# Side-chain changes in a minibinder against a thiamine-binding protein domain

Our target is a bacterial thiamine-binding protein domain-containing protein.

Here is the target sequence: MKCMADLCVIPFNGNISVADEIAQCHRVLQRFNLDIQLHGYGTNLYGEWDEVFAAIKACHTELHDQGIVRISSTIKVGTRTDKDQTIQDKVDAVDRRLGE

And here is the starting minibinder: SNLSAEEIMERVFESPIWKAHPGADADLAADIMEQVKSYSREQVVEFIRNHFGPHFMQQMGEEAFERELERVAN

Here is the predicted structure of the unmutated complex.
Amino acid sequence: MKCMADLCVIPFNGNISVADEIAQCHRVLQRFNLDIQLHGYGTNLYGEWDEVFAAIKACHTELHDQGIVRISSTIKVGTRTDKDQTIQDKVDAVDRRLGE
Amino acid sequence: SNLSAEEIMERVFESPIWKAHPGADADLAADIMEQVKSYSREQVVEFIRNHFGPHFMQQMGEEAFERELERVAN
Repeated sequence: MKCMADLCVIPFNGNISVADEIAQCHRVLQRFNLDIQLHGYGTNLYGEWDEVFAAIKACHTELHDQGIVRISSTIKVGTRTDKDQTIQDKVDAVDRRLGE
Repeated sequence: SNLSAEEIMERVFESPIWKAHPGADADLAADIMEQVKSYSREQVVEFIRNHFGPHFMQQMGEEAFERELERVAN
């Protein structure tokens, strides 16, 4: 089953910035067979349910392996059964309407 | 306008920014209070943006977050 998720990984790293950890998560996600778009508040993911959630778990496990002891994440997830709609397909549908 | 980093963070702990944070607990709050003792006002504001902003913005939007951050910091 395909799903679309919006992932926000919030590590407590003892620093003011978390940019290094966000970049690491993006590199981890890129190893999975997913449609991925980074945005200002997180990352959109699209693919098979098990692949999406395996990728989210991998973000946590790799950051913990690097010594981060607390990570909080939020996941917004949706599914549909009437068609396959990628992240880019959703954007294109809106762009067509704005062009009118 | 002359709030210390600790005073700002205490206000955050009583605000929707903290209450909505999925990792919020007393142990985390204690660790954060120790960490921010050495922060300037500007540093604690940036810390709040980086650690609490993304979750709040995902749920409530960027304008709502910046409004709430301005309220607790001033």

Every structure and outcome that follows comes from computation, and none from experiment.

## E62P

A quick pass on E62P: it seems to help predicted binding a great deal. Glu62, in the binder's fifth helix, has no lasting contact, whereas proline rests against target Tyr41, plausibly a good nonpolar match. The binder's His21 and Pro22 also gain contacts with target Ser72 and Ser73, respectively. This variant becomes the parent.

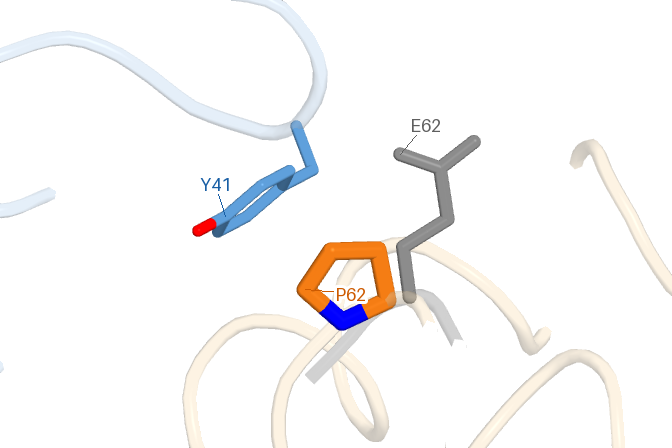
E62P beside Tyr41, with the old side chain gray, the new one orange and target residues blue. Each close-up shows one of several predicted models, with close polar atoms joined by dashes; the discussion ignores those that don't recur across predictions.

## H51W

H51W seems to diminish predicted affinity sharply. The binder's His51, in helix 4, touches target Ile10 and Val18 and hydrogen-bonds to the Asn15 backbone. Tryptophan keeps all that and adds Phe12 and Gly14, but binder residues 21, 22 and 32 lose packing. Perhaps the larger ring shifts the binder.

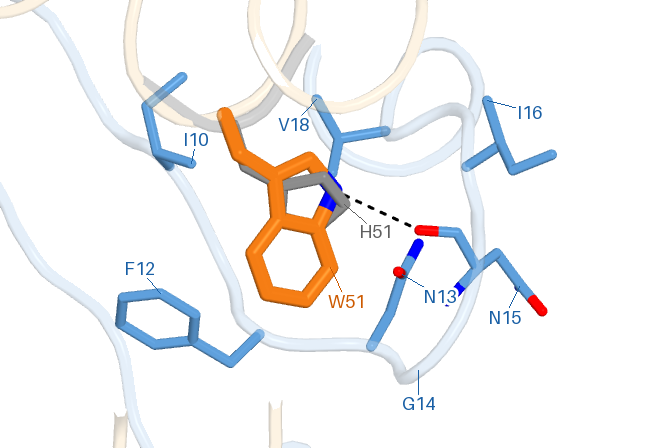
H51W among target Ile10, Phe12, Asn15 and Val18.

## H51D

Against the target, H51D is expected to make a far worse binder. No reliable bound arrangement emerges, so we cannot compare contacts. A short, charged side chain probably suits target Ile10 and Val18 poorly.

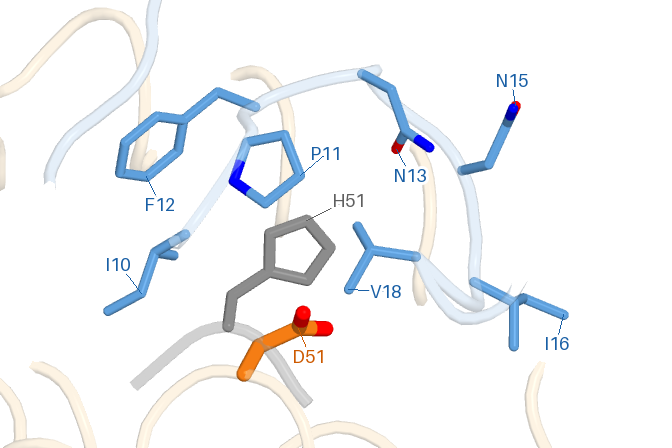
H51D near target Ile10, Asn15 and Val18.

## P54R

Variant P54R behaves in the modelling as a badly compromised binder. Pro54, in binder helix 4, lies against target Ile10 and Tyr41. Arginine keeps Tyr41 but trades Ile10 for Ile22, likely bringing an unwelcome charge to a nonpolar patch.

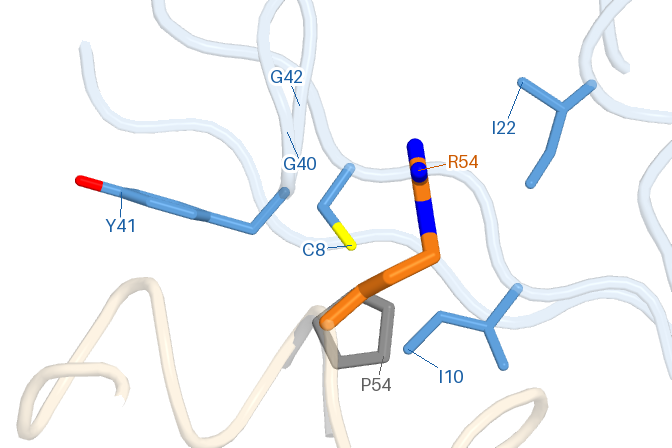
P54R with target Ile10, Ile22 and Tyr41.

## P22Q and H51Y

The thing to know about P22Q with H51Y is that it greatly weakens the modelled interaction. In the binder's loop, glutamine gives up proline's contacts with target Ser72, Ser73 and Thr74. Tyrosine keeps histidine's partners and adds others, including a hydrogen bond to target Asn13. Either the loosened loop or the bigger ring could be responsible.

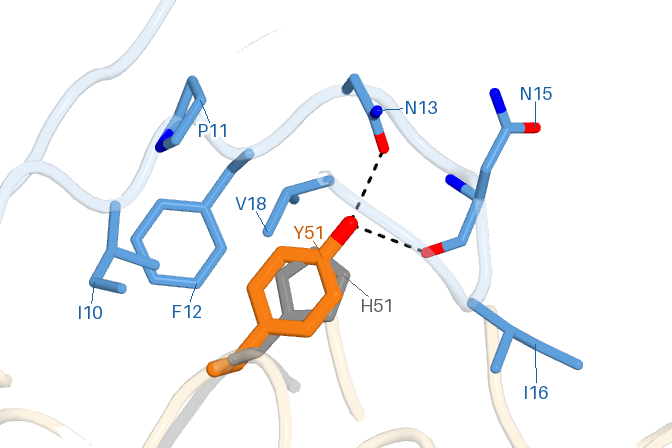
H51Y amid target Phe12, Asn13, Asn15 and Ile16.

## N50D

All told, the N50D variant is predicted to bind much more weakly. Asn50, in binder helix 4, hydrogen-bonds to the target's Ile16 backbone. Aspartate bonds to Ser17 and the Val18 backbone instead, and binder His51 loses its bond to target Asn15. This target loop may need the hydrogen-bond donor that asparagine supplies.

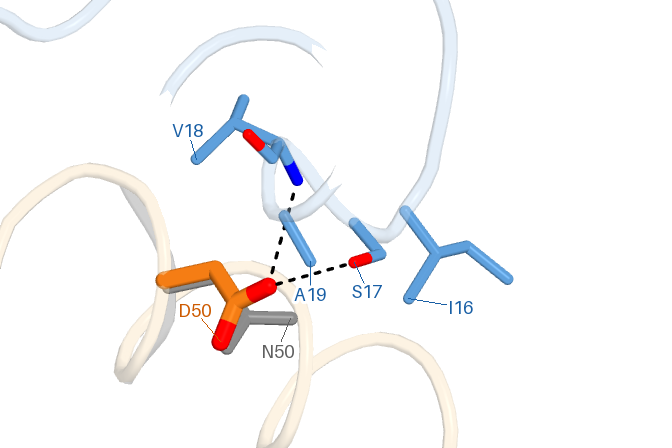
N50D alongside target Ile16, Ser17 and Val18.

## G23A

At a glance, G23A seems to hurt predicted binding. The binder's loop glycine only grazes target Arg70, and alanine merely brushes Arg70 and Ser72. Neighbouring binder residues lose hydrogen bonds to Ser72, so the loop may prefer a shape that glycine allows.

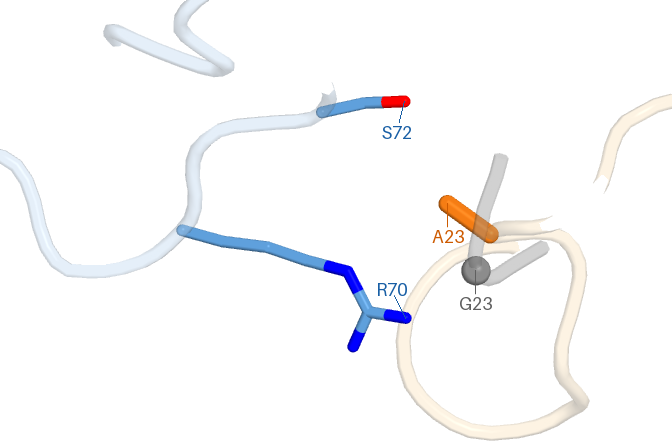
G23A near target Arg70 and Ser72.

## F52S

F52S seems to leave computed affinity about intact. Neither side chain at this helix 4 position steadily engages the target, which may explain the tolerance, although binder His21 and His55 each lose a contact with target Ser72. We keep the parent.

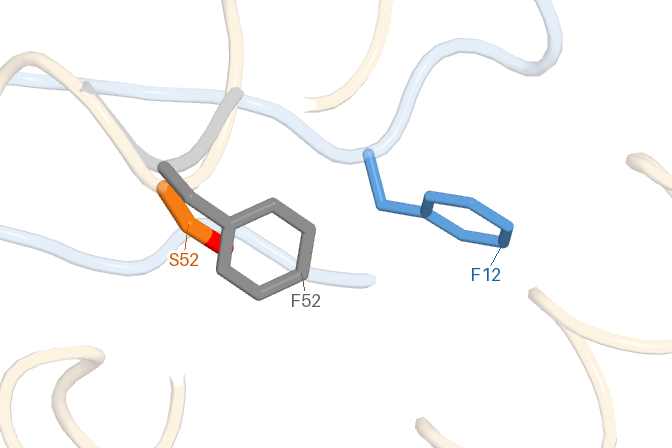
F52S with target Phe12.

## E46F and N50V

E46F with N50V makes for a much worse predicted binder. In the parent's helix 4, Glu46 leans on target Ile16 and Asn50 bonds to its backbone. The variant cannot be placed reliably on the target. Valine's side chain cannot make that bond, but we cannot separate its effect from phenylalanine's.

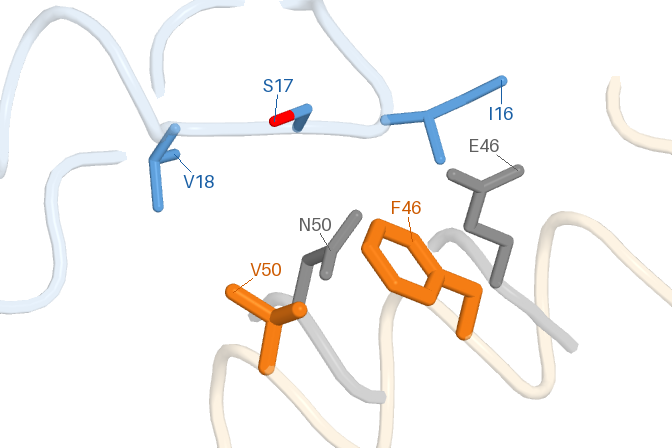
N50V and E46F by target Ile16, Ser17 and Val18.

## H21S and I32L

The variant with H21S and I32L is predicted to bind about as well as the parent. The binder's loop serine only skims target Ser72, where histidine made a hydrogen bond, while leucine in helix 3 preserves isoleucine's contact with target Phe12. Neither change is carried forward.

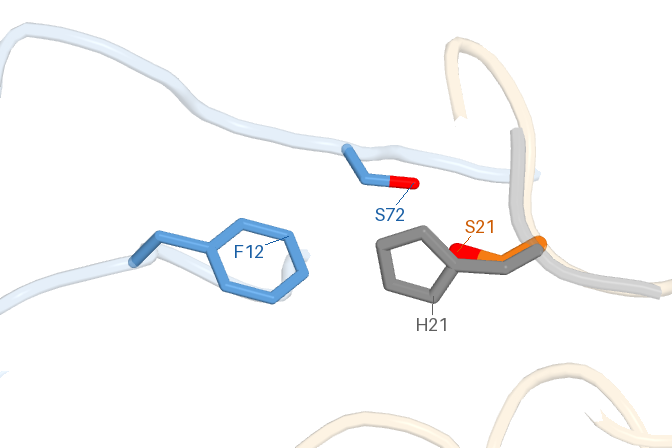
H21S near target Phe12 and Ser72.

## F13I and A26E

What matters about F13I with A26E is that it strengthens the modelled interaction. These binder positions, in helices 1 and 3, have no stable target contact before or after. Binder Pro54 gains target Cys8, while the loop loses hydrogen bonds to target Ser72. The contacts do not explain the gain, and neither change can take sole credit. Both join E62P in the new parent.

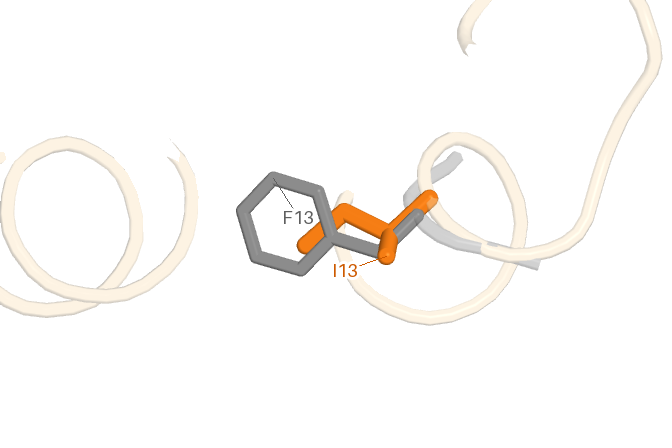
F13I, with no target residue close enough to draw.

## P54F

On balance, the P54F variant is expected to bind more weakly. Phenylalanine retains proline's contacts with target Cys8, Ile10 and Tyr41, and reaches Ile22 too. Being nonpolar apparently isn't enough here; proline's compactness or rigid backbone may matter.

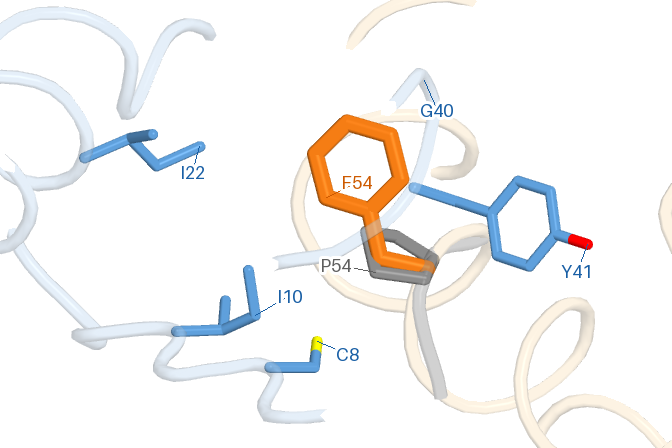
P54F among target Cys8, Ile10, Ile22 and Tyr41.

## Q35R and Q58Y

A quick look at Q35R with Q58Y: the pair seems to hurt predicted binding. In binder helix 3, arginine keeps target Gly14, bonds to its backbone and adds Phe12. In helix 4, Gln58 touches target Asp6 and Thr74, and tyrosine extends to Leu7, Cys8, His39 and Tyr41. But binder His51 loses its bond to the target's Ile16 backbone, a possible cost of either change.

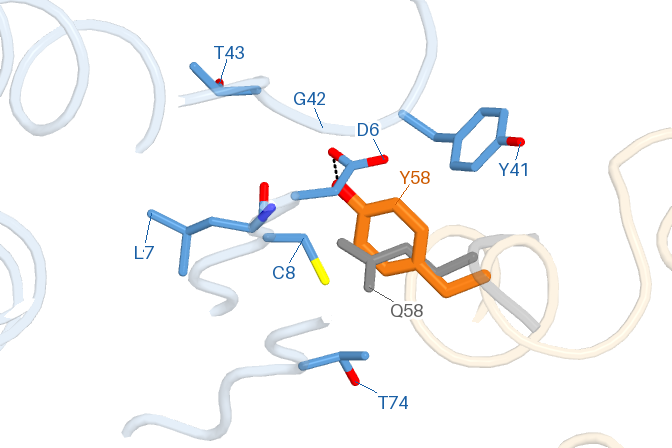
Q58Y with target Asp6, Leu7, Cys8, Tyr41 and Thr74.

## F47Y

F47Y seems to cut computed affinity steeply. Phe47, in binder helix 4, sits against target Ile16, while tyrosine meets Asn15 instead. Binder His51 also loses its bond to the Ile16 backbone. The added hydroxyl may disturb the fit along this target loop.

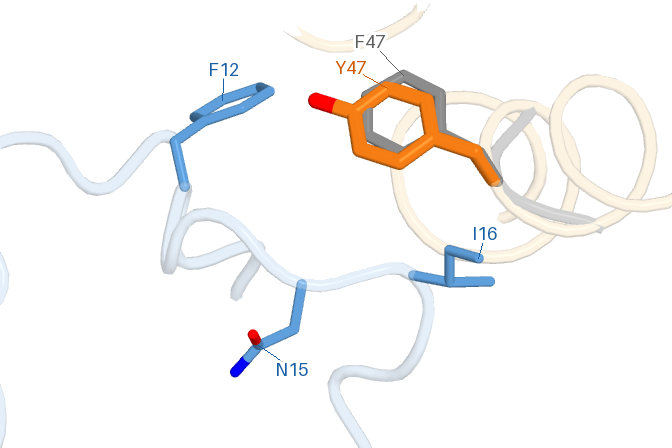
F47Y beside target Phe12, Asn15 and Ile16.

## M57I

Against this target, M57I makes for a worse binder in the prediction. Both helix 4 side chains touch target Tyr41, but with isoleucine, binder Pro54 loses that ring and Gln58 loses target Asp6. Despite new hydrogen bonds elsewhere, the branched shape may fit less well.

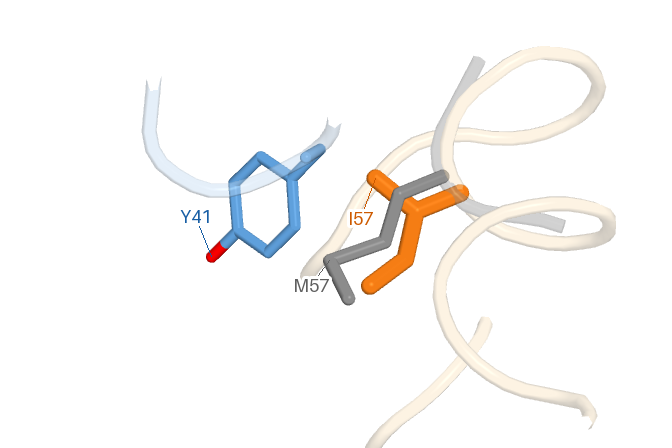
M57I next to target Tyr41.

## D31S and Q58F

The variant with D31S and Q58F is modelled as a compromised binder. Serine, in binder helix 3, drops aspartate's contact with target Phe12. Phenylalanine spreads beyond glutamine's footprint to target Leu7, Cys8, Tyr41 and Gly42, yet binder His51 again loses its bond to target Ile16. Either change could be the cause.

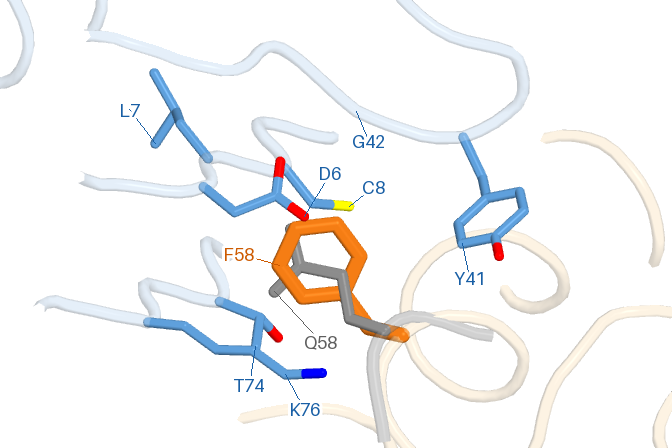
Q58F among target Asp6, Cys8, Tyr41, Thr74 and Lys76.

## H51Q and H55D

The point about H51Q with H55D is that it severely weakens the predicted interaction. In the parent's helix 4, His51 bonds to the target backbone at Asn15 and Ile16, while His55 covers target Cys8, Ile10, Ser72 and Ser73 and bonds to Thr74. With both replaced, no trustworthy complex emerges, suggesting that at least one is an anchor.

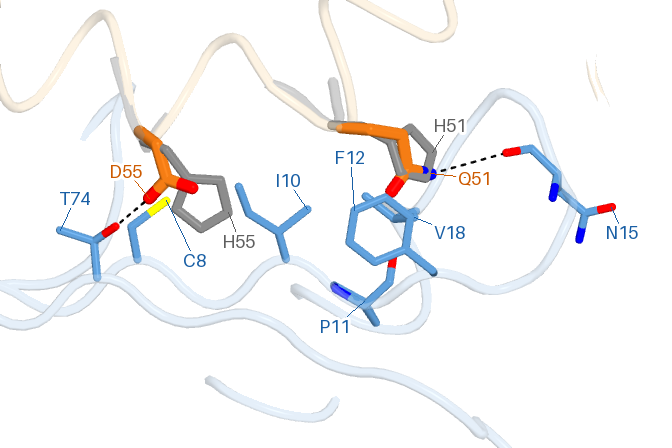
H51Q and H55D with target Cys8, Ile10, Asn15 and Thr74.

## P54E

Overall, the P54E variant is computed to bind more weakly. Glutamate touches target Cys8, Ile10 and Tyr41 just as proline does, so the contacts alone don't explain it. As with arginine and phenylalanine, losing proline's compact ring may be the cost.

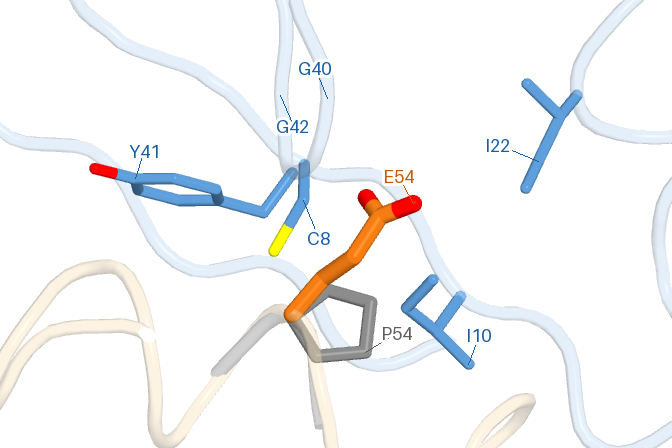
P54E near target Cys8, Ile10 and Tyr41.

## Q58M

A quick pass on Q58M: it seems to help predicted binding. Methionine keeps glutamine's contacts with target Asp6 and Thr74 and the backbone hydrogen bond to Lys76, and adds packing against Leu7, Cys8, Tyr41 and Lys76. A flexible nonpolar chain may settle here more easily than the aromatic rings, though those came with other changes. We keep this change.

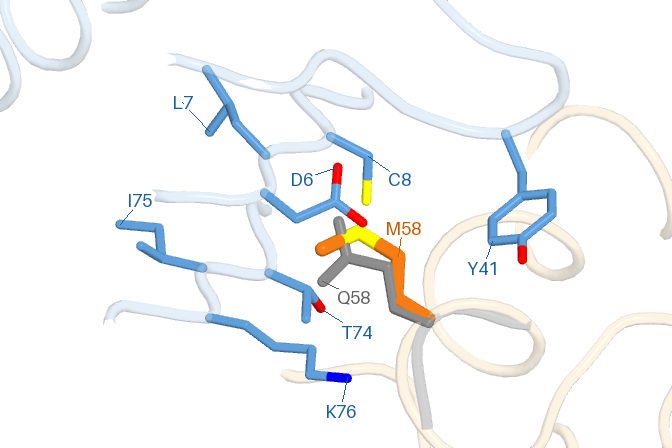
Q58M among target Asp6, Leu7, Cys8, Tyr41 and Lys76.

## F13I, A26E, Q58M and E62P together

The best variant carries these four changes and is predicted to bind far better than the starting design.

Here is its sequence: SNLSAEEIMERVIESPIWKAHPGADEDLAADIMEQVKSYSREQVVEFIRNHFGPHFMMQMGPEAFERELERVAN

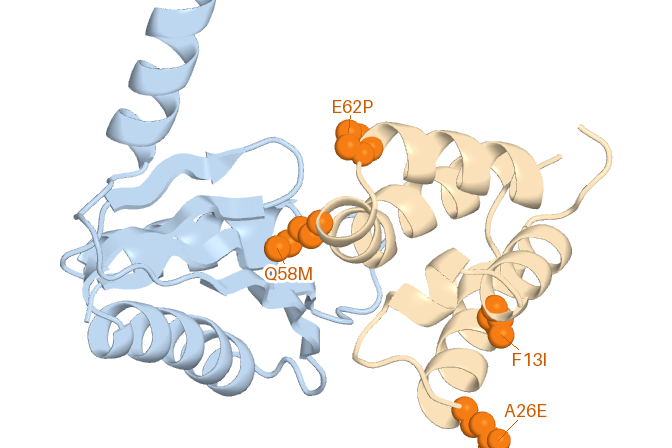
The final complex, with the target pale blue, the binder pale orange and the changed side chains as orange spheres.

So what does this target want? The predictions favor an interface carried mainly by binder helix 4. Along the target loop from Phe12 to Val18, they favor phenylalanine at binder position 47 for packing, with asparagine at 50 and histidine at 51 to hydrogen-bond to the target backbone. Over the target's strands and Tyr41, they favor compact prolines at binder positions 54 and 62, flexible methionines at 57 and 58, and probably histidine at 55.

The predictions argue against bulky rings at binder positions 51 and 54, acids at 50, 51 and 54, arginine at 54, a hydroxyl on the ring at 47, isoleucine at 57 and alanine at 23. They favor extra packing chiefly where it leaves the hydrogen bonds to the target's Asn15 and Ile16 in place.